Biochemist: How does a nanobody grip a patch of exposed loop backbone, small alanines, a tryptophan and scattered charges? That is the problem posed by this DUF5615 family PIN-like protein from the Terrabacteria group.

The target is: MRFLVDEHIPLAVTRQLQRRYPQQVDVVRVVEVGLKGAADPAVLAWAAEQNRILITRDKATITRFAYERVAQGLAMPGVITLTRQLAILQELALIVECGVPEDLRGAVYFIP

The starting nanobody is: EVQLVESGGGLVQAGGSLRLSCVASGIGANIDMMAWYRQPPGNERDWVATIISDEIFYADSVKGRFTVSRDNAKNTLYLQMNSLEPEDTATYYCWDLTKLIWGQGTLVTVSS

Structural biologist: The structures and binding effects we discuss are all computed, and none is an experimental finding. Numbering runs sequentially along each chain, without an antibody scheme.

Biochemist: The first round changes the binder's CDR1 with M33L. What happens?

Structural biologist: It is predicted to impair binding, so the starting design remains our baseline. Methionine and leucine both rest against the target's Glu49, so the contacts alone don't explain the loss.

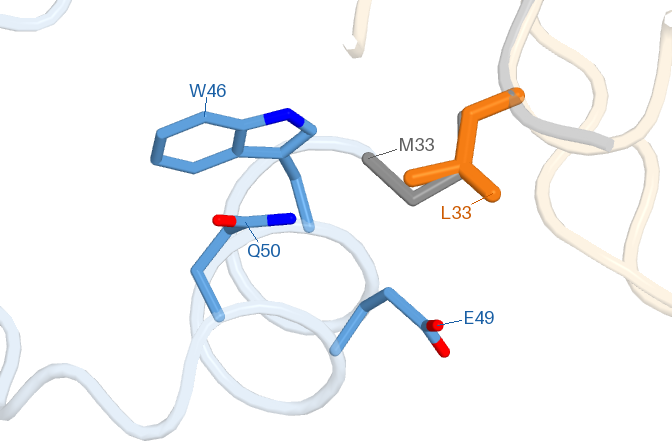
M33L is shown near target Trp46, Glu49 and Gln50, with the old side chain gray, the new one orange and target residues blue. These views use one predicted model apiece and draw its polar contacts as dashes; the text counts only contacts that most of the models share.

Biochemist: What about S53G/L100F, in CDR2 and CDR3?

Structural biologist: Computed binding is about level, and neither change is kept. Glycine gives up serine's faint contact with target Glu49, while phenylalanine keeps leucine's contact with target Val33 and also reaches Trp46. The effects may be small or may cancel.

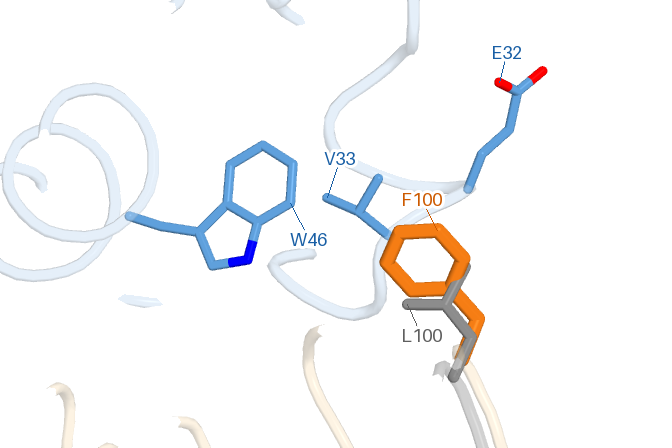
L100F is shown with target Glu32, Val33 and Trp46.

Biochemist: And W95T/L97N, both in CDR3?

Structural biologist: The pair is expected to help and becomes the baseline. Binder Trp95 lies against target Val33 and Gly34, hydrogen-bonding to the Val33 backbone, whereas Thr95 has no lasting contact. Asn97 trades leucine's packing against target Leu35 for hydrogen bonds to the Val33 and Gly34 backbone, retaining the packing and backbone bond to Trp46. Binder Leu100 also leaves Val33. A polar side chain plausibly suits this exposed loop, but neither change can be credited alone.

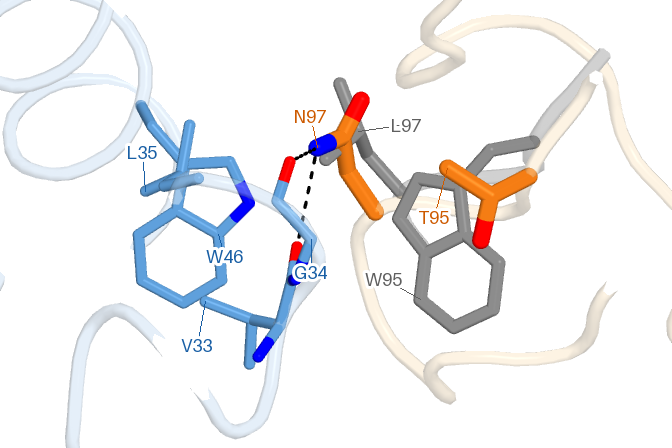
W95T/L97N is shown with target Val33, Gly34, Leu35 and Trp46.

Biochemist: From there, how does F57V/L100P fare?

Structural biologist: It scores far below the baseline. In CDR2, Phe57 covers Pro41, Ala42 and Ala45 on a target helix, and valine misses Ala45. Pro100 touches target Glu32, as leucine now does, but may distort CDR3. Either change could be responsible.

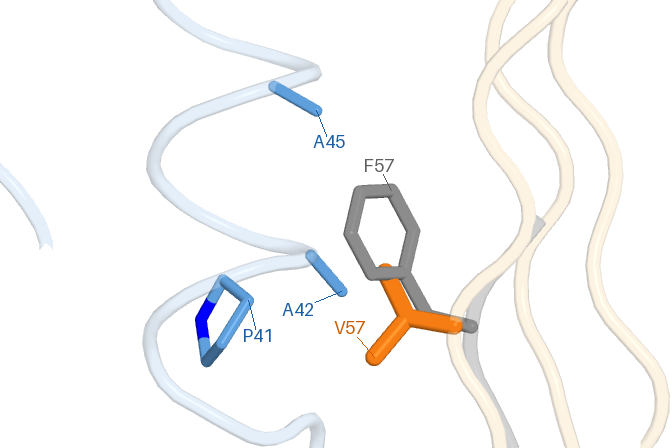
F57V is shown against target Pro41, Ala42 and Ala45.

Biochemist: What does F57L do by itself?

Structural biologist: Computed binding goes down sharply, and the nanobody can no longer be placed reliably. Leucine is hydrophobic too, so the target's shallow proline and alanine patch may need phenylalanine's broad, flat face.

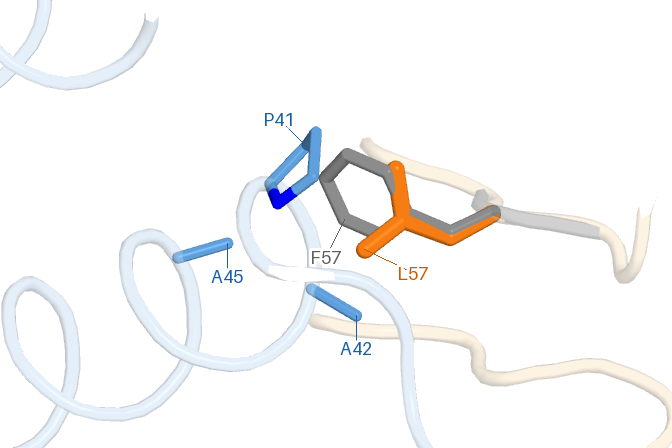
F57L is overlaid on the baseline pose beside target Pro41, Ala42 and Ala45.

Biochemist: And A35V/N97D, in CDR1 and CDR3?

Structural biologist: That is expected to hurt badly, leaving no trustworthy pose. Binder Ala35 only grazes target Gly34, and valine adds bulk there. Aspartate lacks the amide donor that Asn97 can offer the target's backbone carbonyls. Both are possible causes.

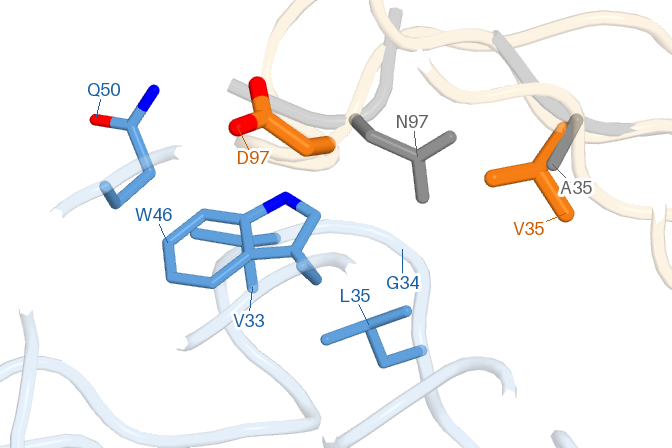
A35V/N97D is overlaid on the baseline pose near target Val33, Gly34, Leu35 and Trp46.

Biochemist: How about F57H?

Structural biologist: It is predicted to impair binding severely, and the binding geometry becomes uncertain. Histidine is flat, but smaller and more polar than phenylalanine, probably a poor cover for target Pro41, Ala42 and Ala45.

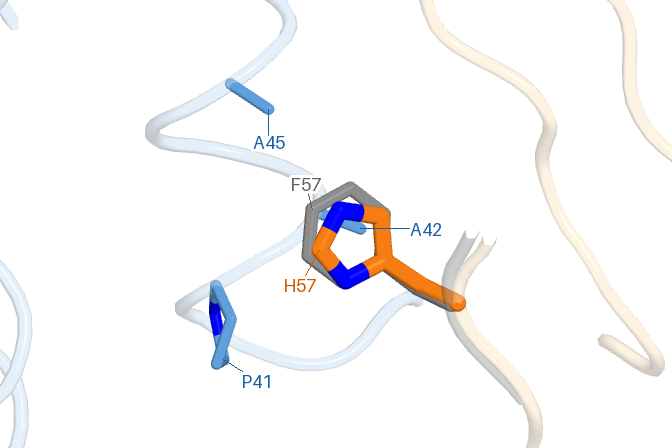
F57H is superimposed on the baseline pose with target Pro41, Ala42 and Ala45.

Biochemist: What comes of M33Y?

Structural biologist: Computed binding goes far down. In this baseline, Met33 nestles against target Trp46, Glu49 and Gln50. Tyrosine yields no dependable pose, perhaps because a rigid ring cannot follow that surface as a flexible chain can.

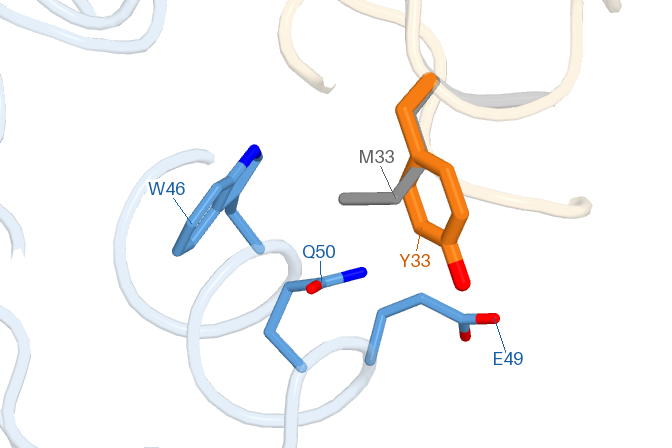
M33Y is overlaid on the baseline pose near target Trp46, Glu49 and Gln50.

Biochemist: And I52Y/F57Y, together in CDR2?

Structural biologist: This round scores far below the baseline, with no convincing placement. Binder Ile52 sits against target Ala45, Trp46 and Glu49, beside the patch under Phe57. Added bulk or buried hydroxyls could disturb that fit, but the two changes can't be separated.

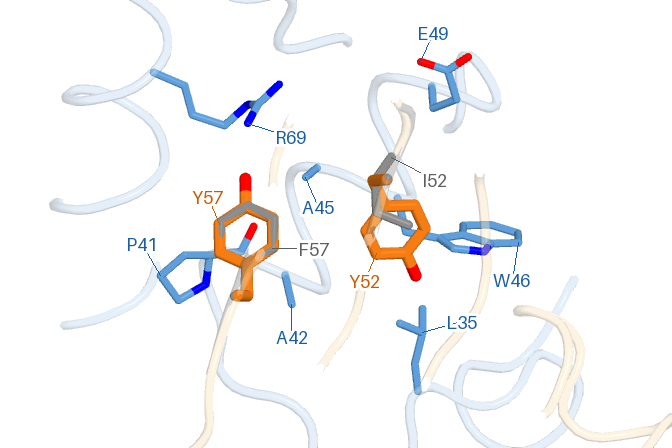
I52Y/F57Y is laid onto the baseline pose with target Pro41, Ala42, Ala45, Trp46 and Glu49.

Biochemist: What about M33F?

Structural biologist: It is expected to hurt greatly. Methionine's contacts with target Trp46, Glu49 and Gln50 again give way to an uncertain pose. Phenylalanine has no hydroxyl, which suggests that the ring itself fits poorly here.

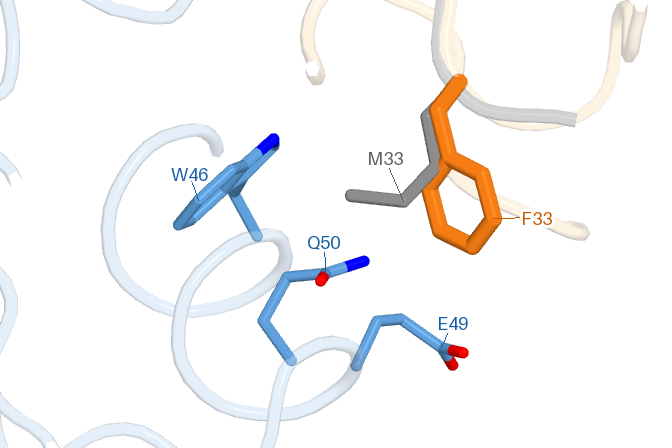
M33F is shown with target Trp46, Glu49 and Gln50.

Biochemist: How does N97T do?

Structural biologist: It is predicted to improve binding and is carried forward. Asparagine's side-chain bonds to the target loop give way to a backbone-to-backbone hydrogen bond with Gly34. Threonine also packs against Gly34, and the bond to target Trp46 now comes from its side chain. Binder Thr98 gains contact with Trp46 too. Having both a methyl and a hydroxyl seems to let threonine serve loop and helix at once.

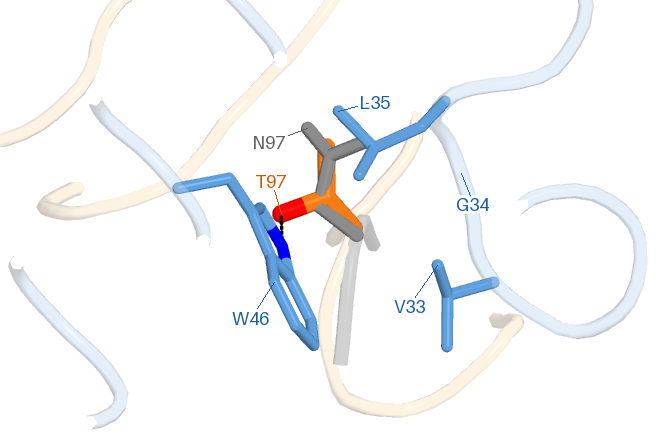
N97T is shown with target Val33, Gly34, Leu35 and Trp46.

Biochemist: On that baseline, what does E55L/L100R do?

Structural biologist: Computed binding goes down. In CDR2, Glu55 forms a salt bridge with target Arg69, whereas leucine merely brushes Arg69 and Ala45. Arg100 stays against target Glu32 and bonds to its backbone but loses Val33, while binder Tyr37 gains packing against target Gly34. The missing salt bridge is a likely cause, though this round doesn't isolate it.

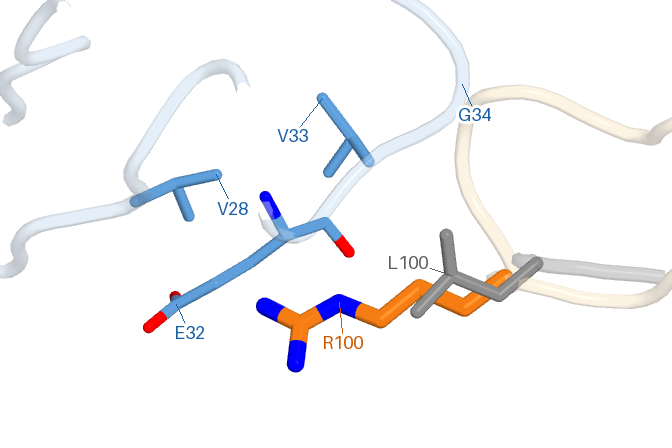
L100R is shown near target Glu32, Val33 and Gly34.

Biochemist: And L100N?

Structural biologist: Predicted binding hardly moves, so leucine stays. Asparagine keeps the contact with target Val33 and drops Glu32, which suggests that the latter contributes little.

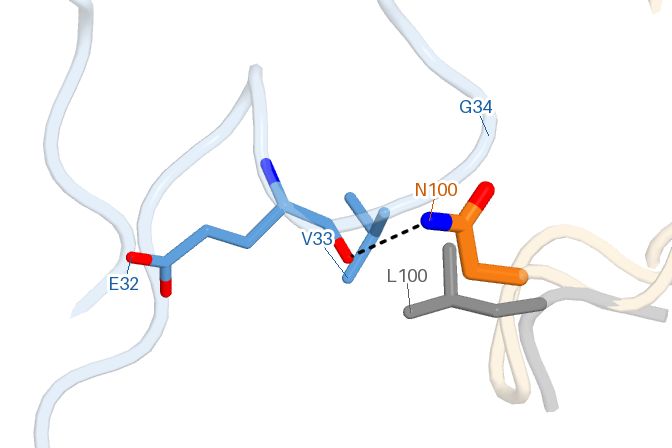
L100N is shown beside target Glu32, Val33 and Gly34.

Biochemist: What about L100M?

Structural biologist: It scores about even with the baseline and isn't adopted. Methionine meets target Glu32 and Val33 just as leucine does, consistent with a tolerant position.

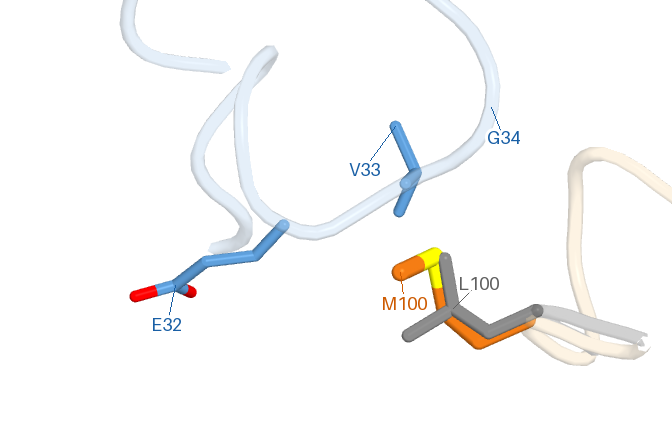
L100M is shown with target Glu32, Val33 and Gly34.

Biochemist: What happens with T97A?

Structural biologist: It is predicted to impair binding greatly. Alanine keeps the backbone bond to target Gly34 and bonds to Trp46 through its own backbone, but threonine's side-chain bond and Gly34 packing are gone. The pose shifts, and binder Thr98 leaves Trp46. Backbone bonds alone apparently cannot seat this loop as well.

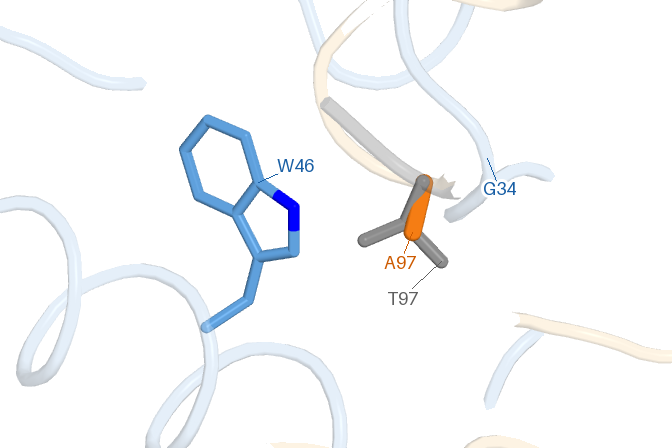
T97A is shown with target Gly34 and Trp46.

Biochemist: And F57P?

Structural biologist: Computed binding goes down steeply. Proline retains target Pro41 and Ala42 but misses Ala45, and it may strain the binder's strand. New contacts from binder Trp47 to target Ala42, and from binder Glu55 to Ala45, don't compensate.

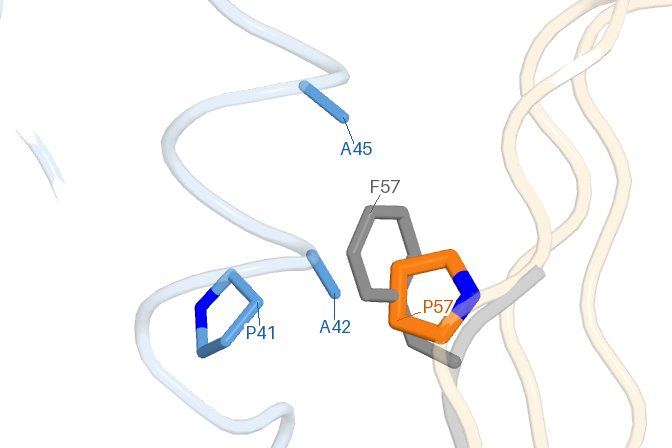
F57P is shown against target Pro41, Ala42 and Ala45.

Biochemist: How does A35Y fare?

Structural biologist: It scores far below the baseline, with no reliable pose. Alanine only skims target Gly34, but light contact needn't mean spare room. Tyrosine may crowd the target loop or the nanobody's own residues.

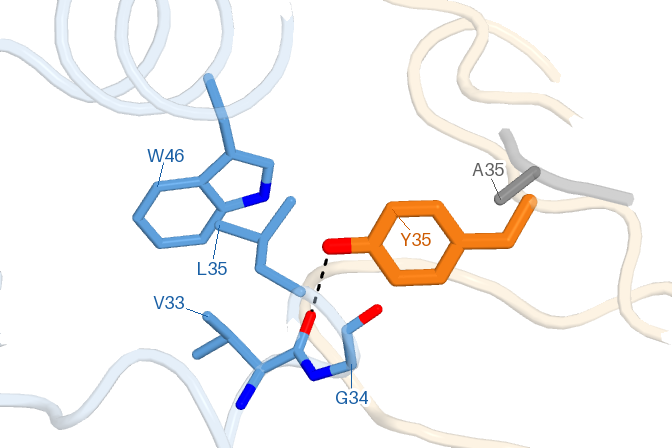
A35Y is overlaid on the baseline pose near target Val33, Gly34, Leu35 and Trp46.

Biochemist: What about E55I?

Structural biologist: It is expected to hurt a great deal. The salt bridge to target Arg69 disappears, and isoleucine finds no stable partner. As a single change, it points more directly to the value of that charge pair.

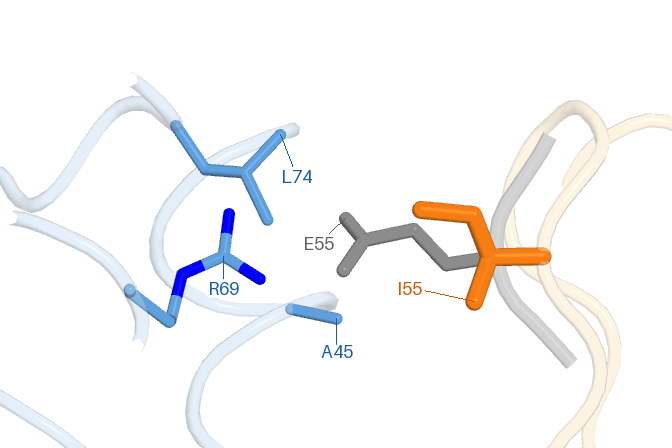
E55I is shown with target Ala45, Arg69 and Leu74.

Biochemist: And E55R?

Structural biologist: Computed binding goes far down. The salt bridge is replaced by a positive charge close to the target's positive Arg69, so repulsion probably takes the place of attraction.

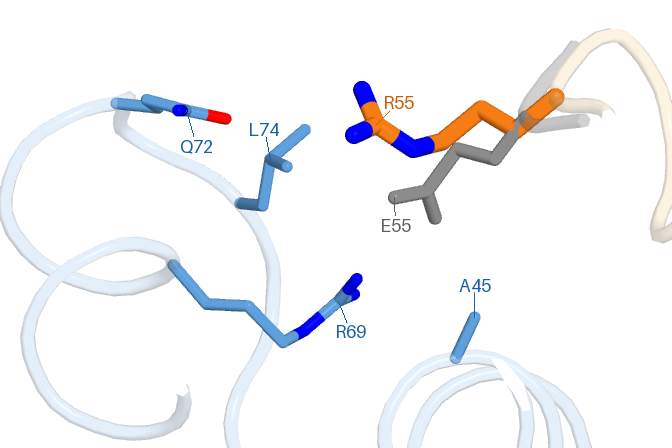
E55R is shown with target Ala45, Arg69, Gln72 and Leu74.

Biochemist: Which design comes out best overall?

Structural biologist: The one carrying W95T/L97T relative to the start. Its predicted binding is far better than the starting design's, though the modelled interface is only moderately certain.

Its sequence is: EVQLVESGGGLVQAGGSLRLSCVASGIGANIDMMAWYRQPPGNERDWVATIISDEIFYADSVKGRFTVSRDNAKNTLYLQMNSLEPEDTATYYCTDTTKLIWGQGTLVTVSS

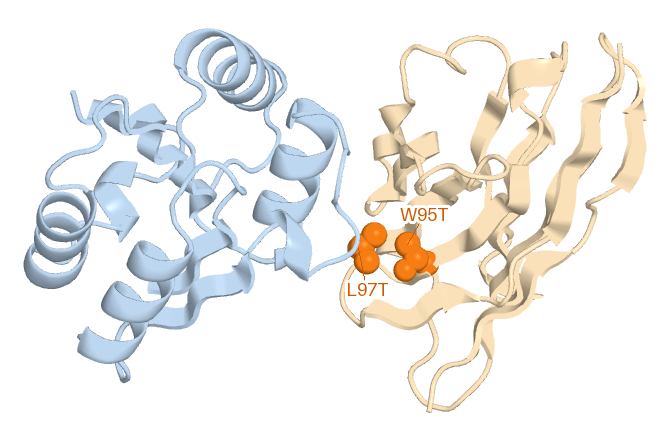
The whole final complex is shown with the target pale blue, the binder pale orange and the side chains that differ from the start as orange spheres.

Biochemist: So what does this target want from a binder?

Structural biologist: The predictions favor a compact, polar Thr97 linking target Gly34 and Trp46, a flat, nonpolar Phe57 over target Pro41, Ala42 and Ala45, an acidic Glu55 facing target Arg69, and a flexible Met33 against target Trp46, Glu49 and Gln50. Binder Tyr37 and Trp47 hold the target loop, while binder Thr50, Ile52, Ser53 and Thr98 meet the helix, though none of these is varied alone. Binder position 100 accepts several side chains.

The predictions argue against rings or leucine at binder position 33, added bulk at 35, removing or reversing the charge at 55, smaller or more polar replacements at 57, and trimming 97 to alanine.